Mutating a nanobody against the ribonuclease P protein component

A lysine on a helix of the target, the ribonuclease P protein component, stands out at this site: the starting nanobody meets its charge with aspartates and lays a tryptophan against it. The surrounding surface is rich in basic residues. All structures and binding changes here come from computation, and none has been measured.

Target: MMRKRAEFLAARNGTRINGRTVRLEMRRRDPGEAGETPRVGFTVTRKIGGAVVRNRAKRRLREAVRLAAARDMRPLHDYVIISKPDVLTAPFSALCEDLRQVIARAHGRAARTGPEQTPGHRGQPSPKRSHG

Starting nanobody: EVQLVESGGGLVQPGGSLTLSCAASGFIFSIYAMAWYRQAPGKKRELVAGITDGGRTVYMDSVKGRFTISRDNAKNSVYLQMNSLRAEDTAVYYCAAGWGDDDFEEEFFDYWGQGTLVTVSS

Here is the predicted structure of the unmutated complex.
């Protein structure tokens, strides 16, 4: 589980994917950083509601990761899952599917070598667009 | 169900003005960034203007000084005042809403309207 502010900030500069219920920020850890296992962090902004609402959103996302998305996560990677307001009302199956989709898209995009590229679709056949 | 419904499009002469409106429902409007995009035939859709939930605005270069984006959170509405219209402004205009307040890239907009046609012609 990610807990350090510096790790969250580093992920913000990595691969960013917009999902229906979440935004994902992902990075591969640098050589020499400790730990092999995937790390997962959750961000729920105060804009979506009070503490009870935010804790519910965070609990829903943790459960969706444990049950569905964790198996798609890779060693040496950090994943920051940022709740969007739809996380509060979406069916749990939609949360799970969205998480799996954003992780797959992040890894597909990151498969290009080198530094973060301009956001958007390129170099991949048939990039998927989504809107609500 | 999220809906974004644009209105105010139409035919106008060069130099004329139009006000586009977008009425939003089904989400917490006040915490979303809003934008107007446009698409002319055969061209990619492009950002025209955006406004964050905090009220900061951005504009594409060719519309600066002519177009003004605004929002009214009490009415769940966003507006585009278009002045000094040119033939090049002819397009379908789309209202869009997105999560994340620093990034007006198309991929980060979650909700889109059906569009309203603006035609600038003599």
């Amino acid at each position: 589980m990610m807990r350090k502010r510096a790790e969250f900030l580093a992920a913000r500069n990595g691969t960013r994917i917009n999902g229906r219920t979440v935004r994902l920020e992902m990075r591969r850890r640098d050589p020499g950083e400790a730990g092999e296992t995937p790390r997962v962090g959750f961000t729920v902004t105060r804009k979506i509601g009070g503490a009870v609402v935010r804790n519910r959103a965070k609990r829903r996302l943790r459960e969706a990761v444990r049950l569905a998305a964790a198996r798609d996560m890779r060693p040496l990677h950090d994943y920051v899952i940022i709740s969007k307001p739809d996380v509060l009302t979406a069916p749990f199956s939609a949360l799970c599917e969205d998480l799996r989709q954003v992780i797959a898209r992040a890894h597909g995009r990151a498969a290009r070598t080198g530094p973060e590229q301009t956001p958007g679709h390129r170099g991949q056949p048939s990039p998927k667009r989504s809107h609500g | 169900e999220v809906q974004l419904v644009e209105s105010g499009g139409g035919l106008v002469q060069p130099g004329g003005s139009l006000t586009l409106s977008c009425a939003a429902s089904g989400f917490i409007f006040s915490i979303y960034a809003m934008a107007w995009y446009r698409q002319a035939p055969g061209k990619k859709r492009e950002l025209v203007a955006g406004i964050t939930d905090g009220g900061r605005t951005v504009y594409m270069d060719s519309v600066k000084g002519r177009f003004t984006i605004s929002r009214d959170n009490a009415k769940n509405s966003v507006y585009l005042q278009m002045n000094s219209l040119r033939a090049e402004d002819t397009a379908v205009y789309y209202c869009a809403a997105g999560w994340g307040d620093d990034d007006f890239e198309e991929e980060f907009f979650d909700y889109w309207g059906q569009g309203t046609l603006v035609t600038v012609s003599s």

Numbering is sequential along each chain, with no antibody scheme, and all mutations are in the binder. The lysine is target K47, met by binder D53 in CDR2 and W99 and D101 in CDR3. Further along CDR3, D103, E107 and D110 form salt bridges with target R16, R109 and K84, respectively.

1. F109M, in CDR3, ranks higher than the start and becomes the incumbent. The phenylalanine only grazes target N18, the methionine has no lasting contact, and binder D101 loses its salt bridge to target K47. These contacts do not explain the gain.

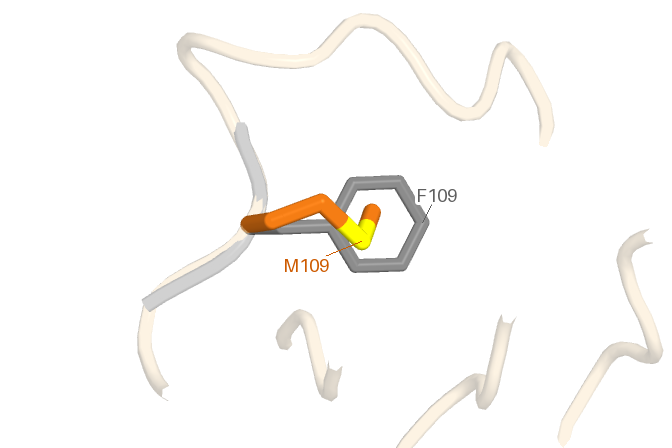
F109M, with the old binder laid onto the new pose, the old side chain gray and the new one orange; target residues, blue in close-ups, are too distant to appear. Each close-up shows one of several predicted models, with close polar atoms joined by dashes; some don't hold up in repeat predictions, and the text doesn't count them.

2. I31W+D53W scores far below the incumbent. Before the change, I31 in CDR1 rests against target K47 while D53 pairs with its charge. The variant cannot be placed reliably. Crowding by the indoles and loss of the acid are both plausible causes, and this step cannot separate them.

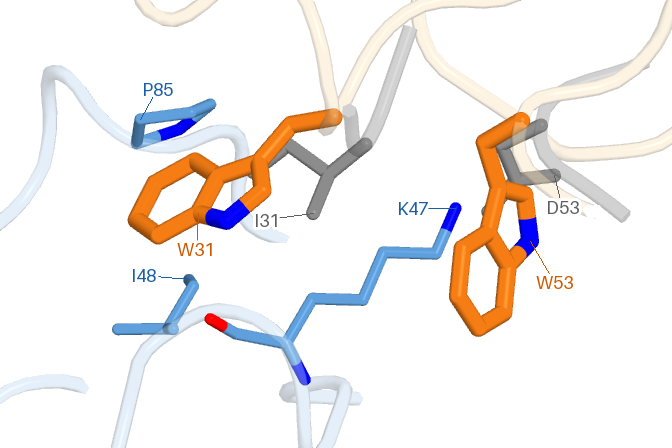
I31W+D53W beside target K47, I48 and P85.

3. F108G+Y111W, both in CDR3, is predicted to destabilize the complex severely. F108 lies against target R16, N18 and R23, whereas Y111 merely brushes target D86. No trustworthy pose emerges. Glycine removes a ring well suited to the flat faces of arginines, a likely cost, though the new tryptophan may contribute.

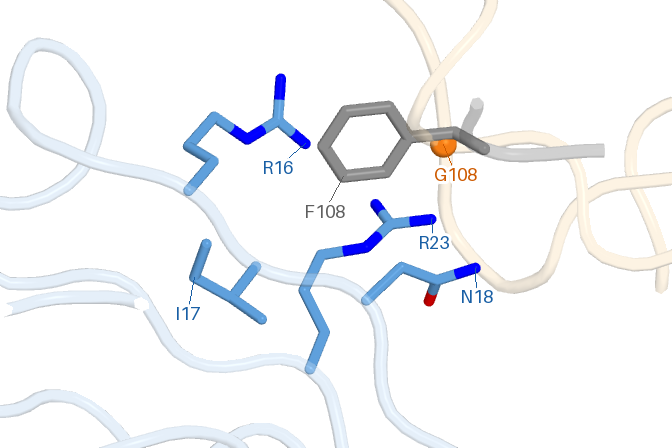
F108G with target R16, I17, N18 and R23.

4. F104Y, in CDR3, roughly ties with the incumbent and is not kept. A faint contact with target R129 disappears and the pose moves. The added hydroxyl finds no steady partner on the target, which fits the neutral result.

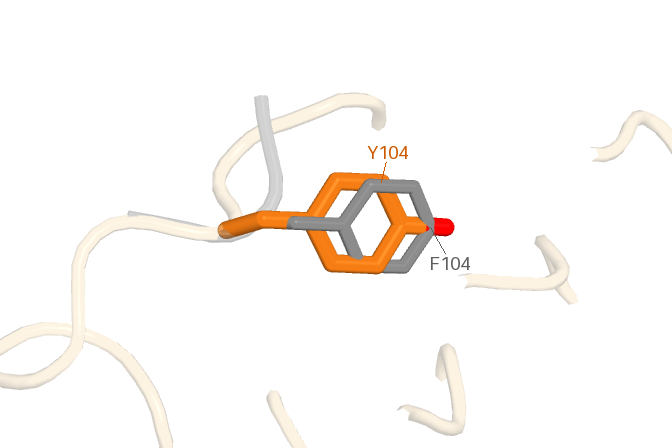
F104Y, with the old binder laid onto the new pose and no target residue near enough to draw.

5. D101R is inferior by the score. In the incumbent, D101 only skims target R23, and the arginine holds no contact. Reversing a charge near so basic a surface may be unfavorable even without a direct pairing to break.

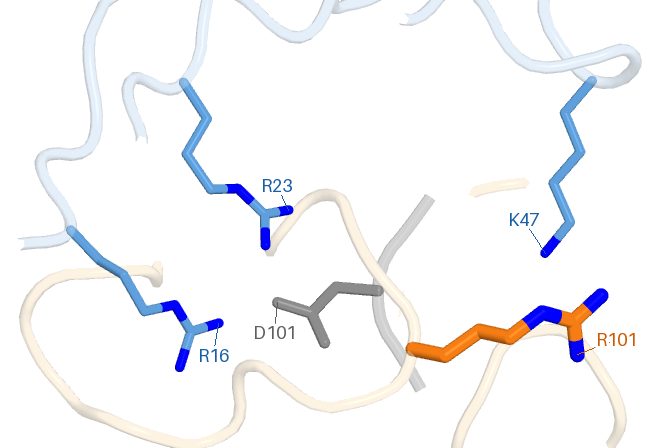
D101R with target R16, R23 and K47.

6. F104W+E106P, both in CDR3, scores above the incumbent, and the pair is carried forward. F104 hardly reaches target R129, and W104, E106 and P106 all lack a persistent target contact. Proline might restrict the loop to a useful shape, but neither mutation is tested alone, so neither can take the credit.

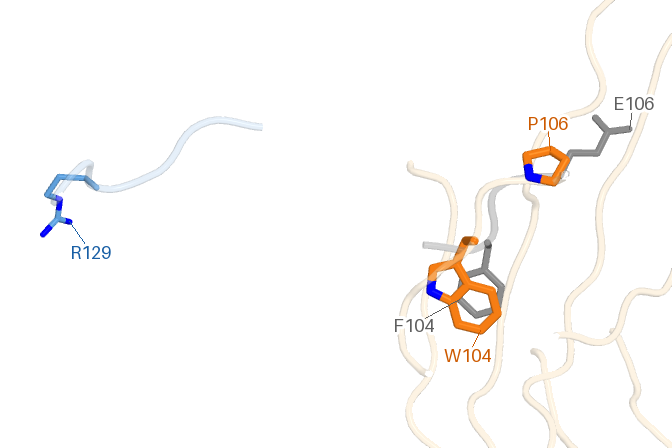
F104W+E106P with target R129.

7. I28T+E107D leaves the ranking about where it was, so the incumbent stays. Position 28 in CDR1 does not engage the target with either residue. Although the pose shifts, the shorter acid at 107 keeps the backbone hydrogen bond to target N18 and the salt bridge to target R109, suggesting some freedom in length.

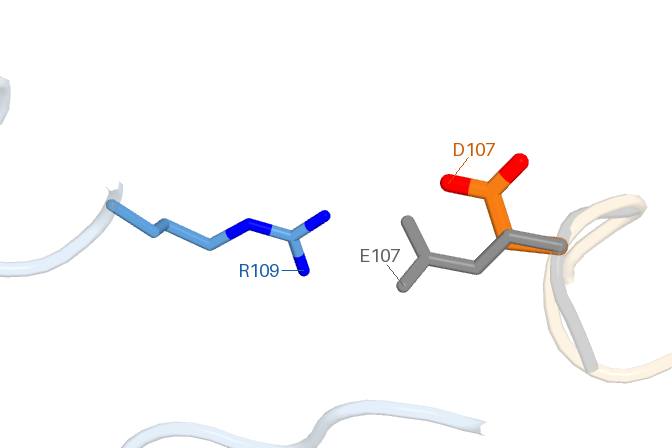
E107D with target R109, the old binder laid onto the new pose.

8. I31L ranks lower than the incumbent. Packing against target K47 gives way to a backbone hydrogen bond with it, and neighboring binder Y32 comes off target P85. Leucine is just as large as isoleucine but branches farther out, so shape seems to matter here.

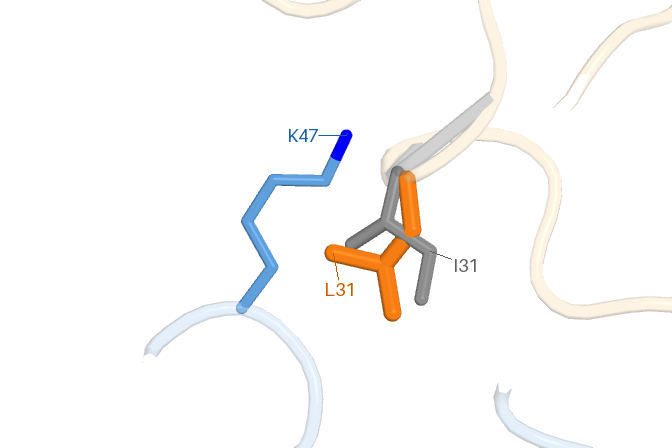
I31L with target K47, the old binder laid onto the new pose.

9. Y32W, in CDR1, is predicted to stabilize the complex and joins the incumbent. Both rings sit against target P85. Proline packs well on aromatic faces, and the broader indole probably makes more of this existing contact.

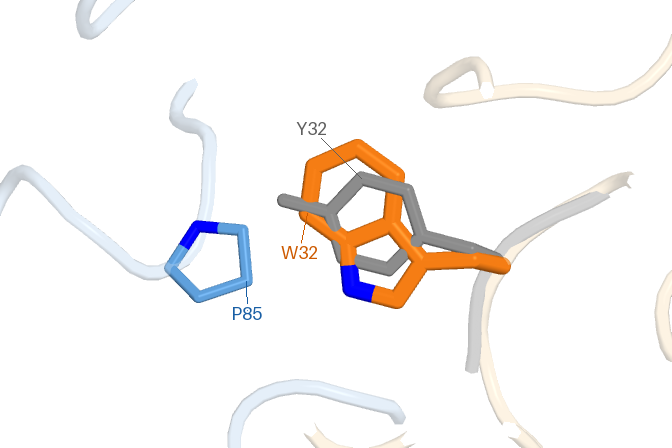
Y32W with target P85.

10. G54D, in CDR2, scores about level with the incumbent and is left behind. Neither residue makes a stable contact with the target. Extra negative charge is apparently not enough by itself, even against a basic protein.

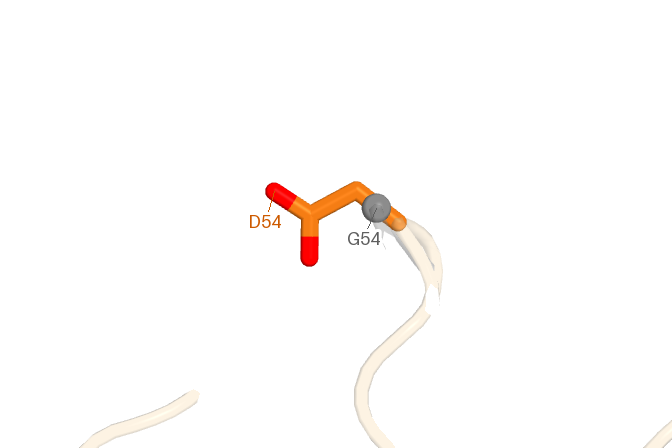
G54D, with no target residue within drawing range.

11. E107L scores below the incumbent. The backbone hydrogen bond to target N18 survives, but the salt bridge to target R109 goes and the binder repositions. A hydrophobic side chain may be a poor match for these charged surroundings.

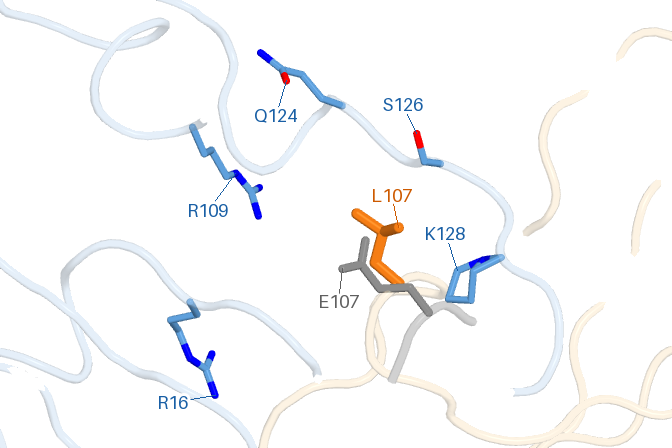
E107L with target R16, R109, Q124, S126 and K128.

12. I31L, now tried alongside binder W32, is again inferior by the score. Leucine makes the same trade of packing for a backbone hydrogen bond at target K47. This time the pose shifts and binder D53 also stops packing against that lysine. The repeat supports a preference for isoleucine's shape.

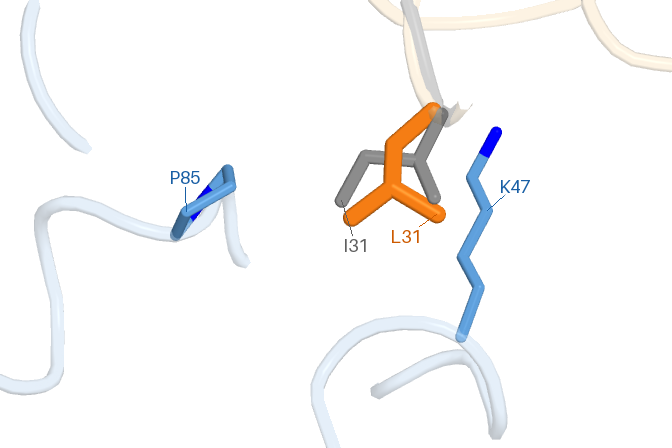
I31L with target K47 and P85.

13. G100A, in CDR3, makes no real difference to the ranking and is not adopted. Glycine has a marginal contact with target R23, and alanine has no steady one in the adjusted pose. The methyl group seems tolerated but idle.

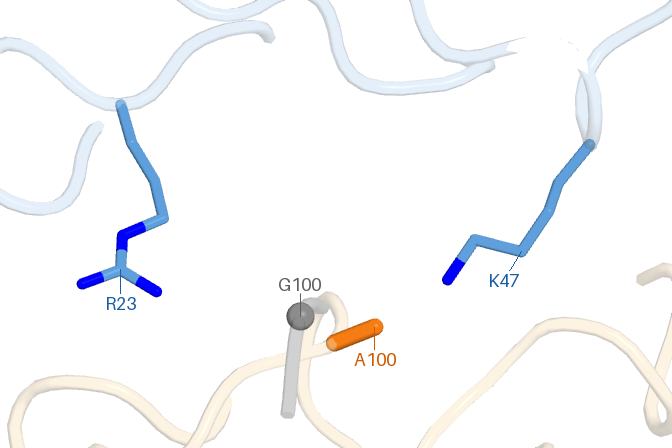
G100A with target R23 and K47.

14. W99S+M109Q ranks far lower than the incumbent. W99 nestles among target K47, I48, K84 and P85, hydrogen bonds to the backbone of target S83, and uses its own backbone to bond with target R23. Binder M109 just grazes target N18. The variant yields no dependable pose. Serine cannot fill the indole's space, which is the likelier cause, although the mutations are not separated.

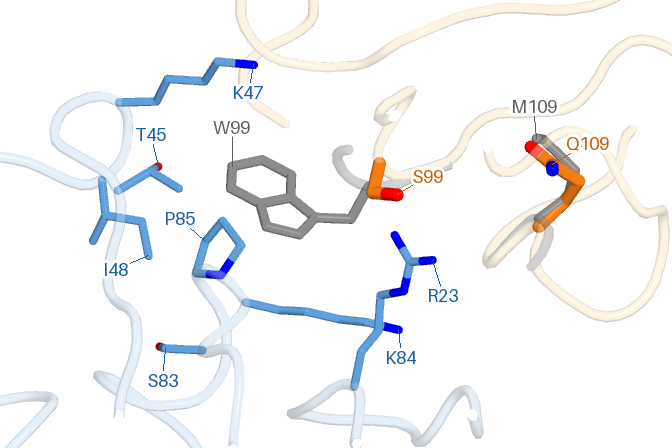
W99S+M109Q laid onto the earlier design's pose, with target R23, T45, K47, I48, S83, K84 and P85.

15. I31M+D53F is predicted to destabilize the complex greatly. Both new side chains still lie against target K47, and binder M31 and W99 even gain backbone hydrogen bonds to it, but the D53 salt bridge is gone. As in step 2, the lysine may miss its counter-charge, though both steps also replace I31.

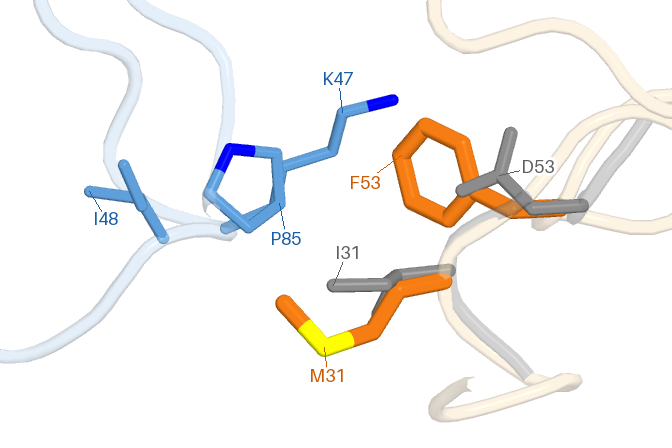
I31M+D53F with target K47, I48 and P85.

16. E107R comes out about even with the incumbent, which is retained. In a shifted pose, arginine keeps the backbone hydrogen bond to target N18 and adds a hydrogen bond to the backbone of target R16, perhaps offsetting its closeness to the like charge of target R109. With glutamate, aspartate and arginine tolerated and leucine disfavored, polarity appears to matter more than the sign of the charge.

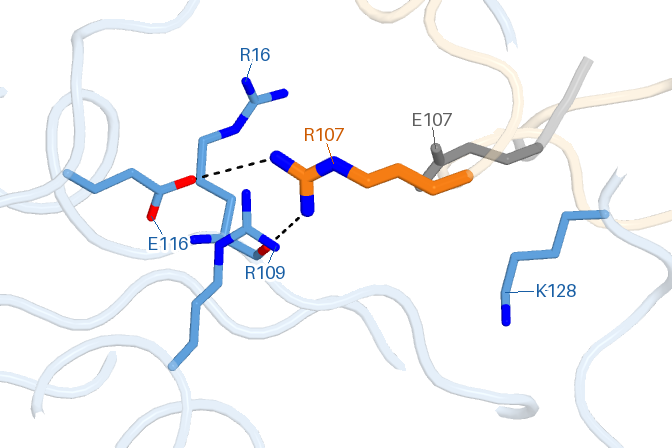
E107R with target R16, R109, E116 and K128.

The best design overall is Y32W+F104W+E106P+F109M, assembled in steps 1, 6 and 9. It is far superior to the start by the score, and its interface is predicted with confidence.

Final nanobody: EVQLVESGGGLVQPGGSLTLSCAASGFIFSIWAMAWYRQAPGKKRELVAGITDGGRTVYMDSVKGRFTISRDNAKNSVYLQMNSLRAEDTAVYYCAAGWGDDDWEPEFMDYWGQGTLVTVSS

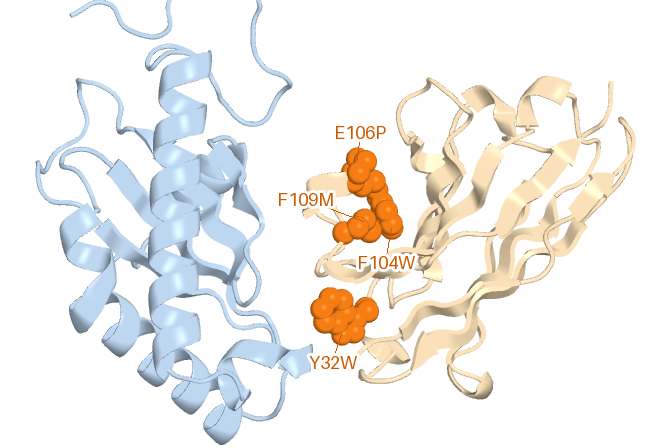
The whole final complex, with the target pale blue, the binder pale orange and side chains that differ from the start as orange spheres.

The predictions favor a binder that brings aromatic rings and well-placed acids to this basic surface. Binder W99 sits among target K47, I48, K84 and P85, and binder F108 covers the target's strand residues R16, I17, N18 and R23. In CDR1, tryptophan is preferred to tyrosine at 32, against target P85, and isoleucine to leucine at 31, against target K47.

Among the acids, binder D53 pairs with target K47, binder D103 with target R16 and R23, and binder D110 with target K84, although the last two acids are never varied. Binder position 107 holds target N18 through its backbone and does best with a charged side chain of either sign. W104, P106 and M109 belong to the favored binder too, for reasons the contacts leave open.

The predictions disfavor leucine at binder position 107, arginine at 101, and the paired mutations that strip the ring from 99 or 108 or replace both I31 and D53 with bulky nonpolar residues.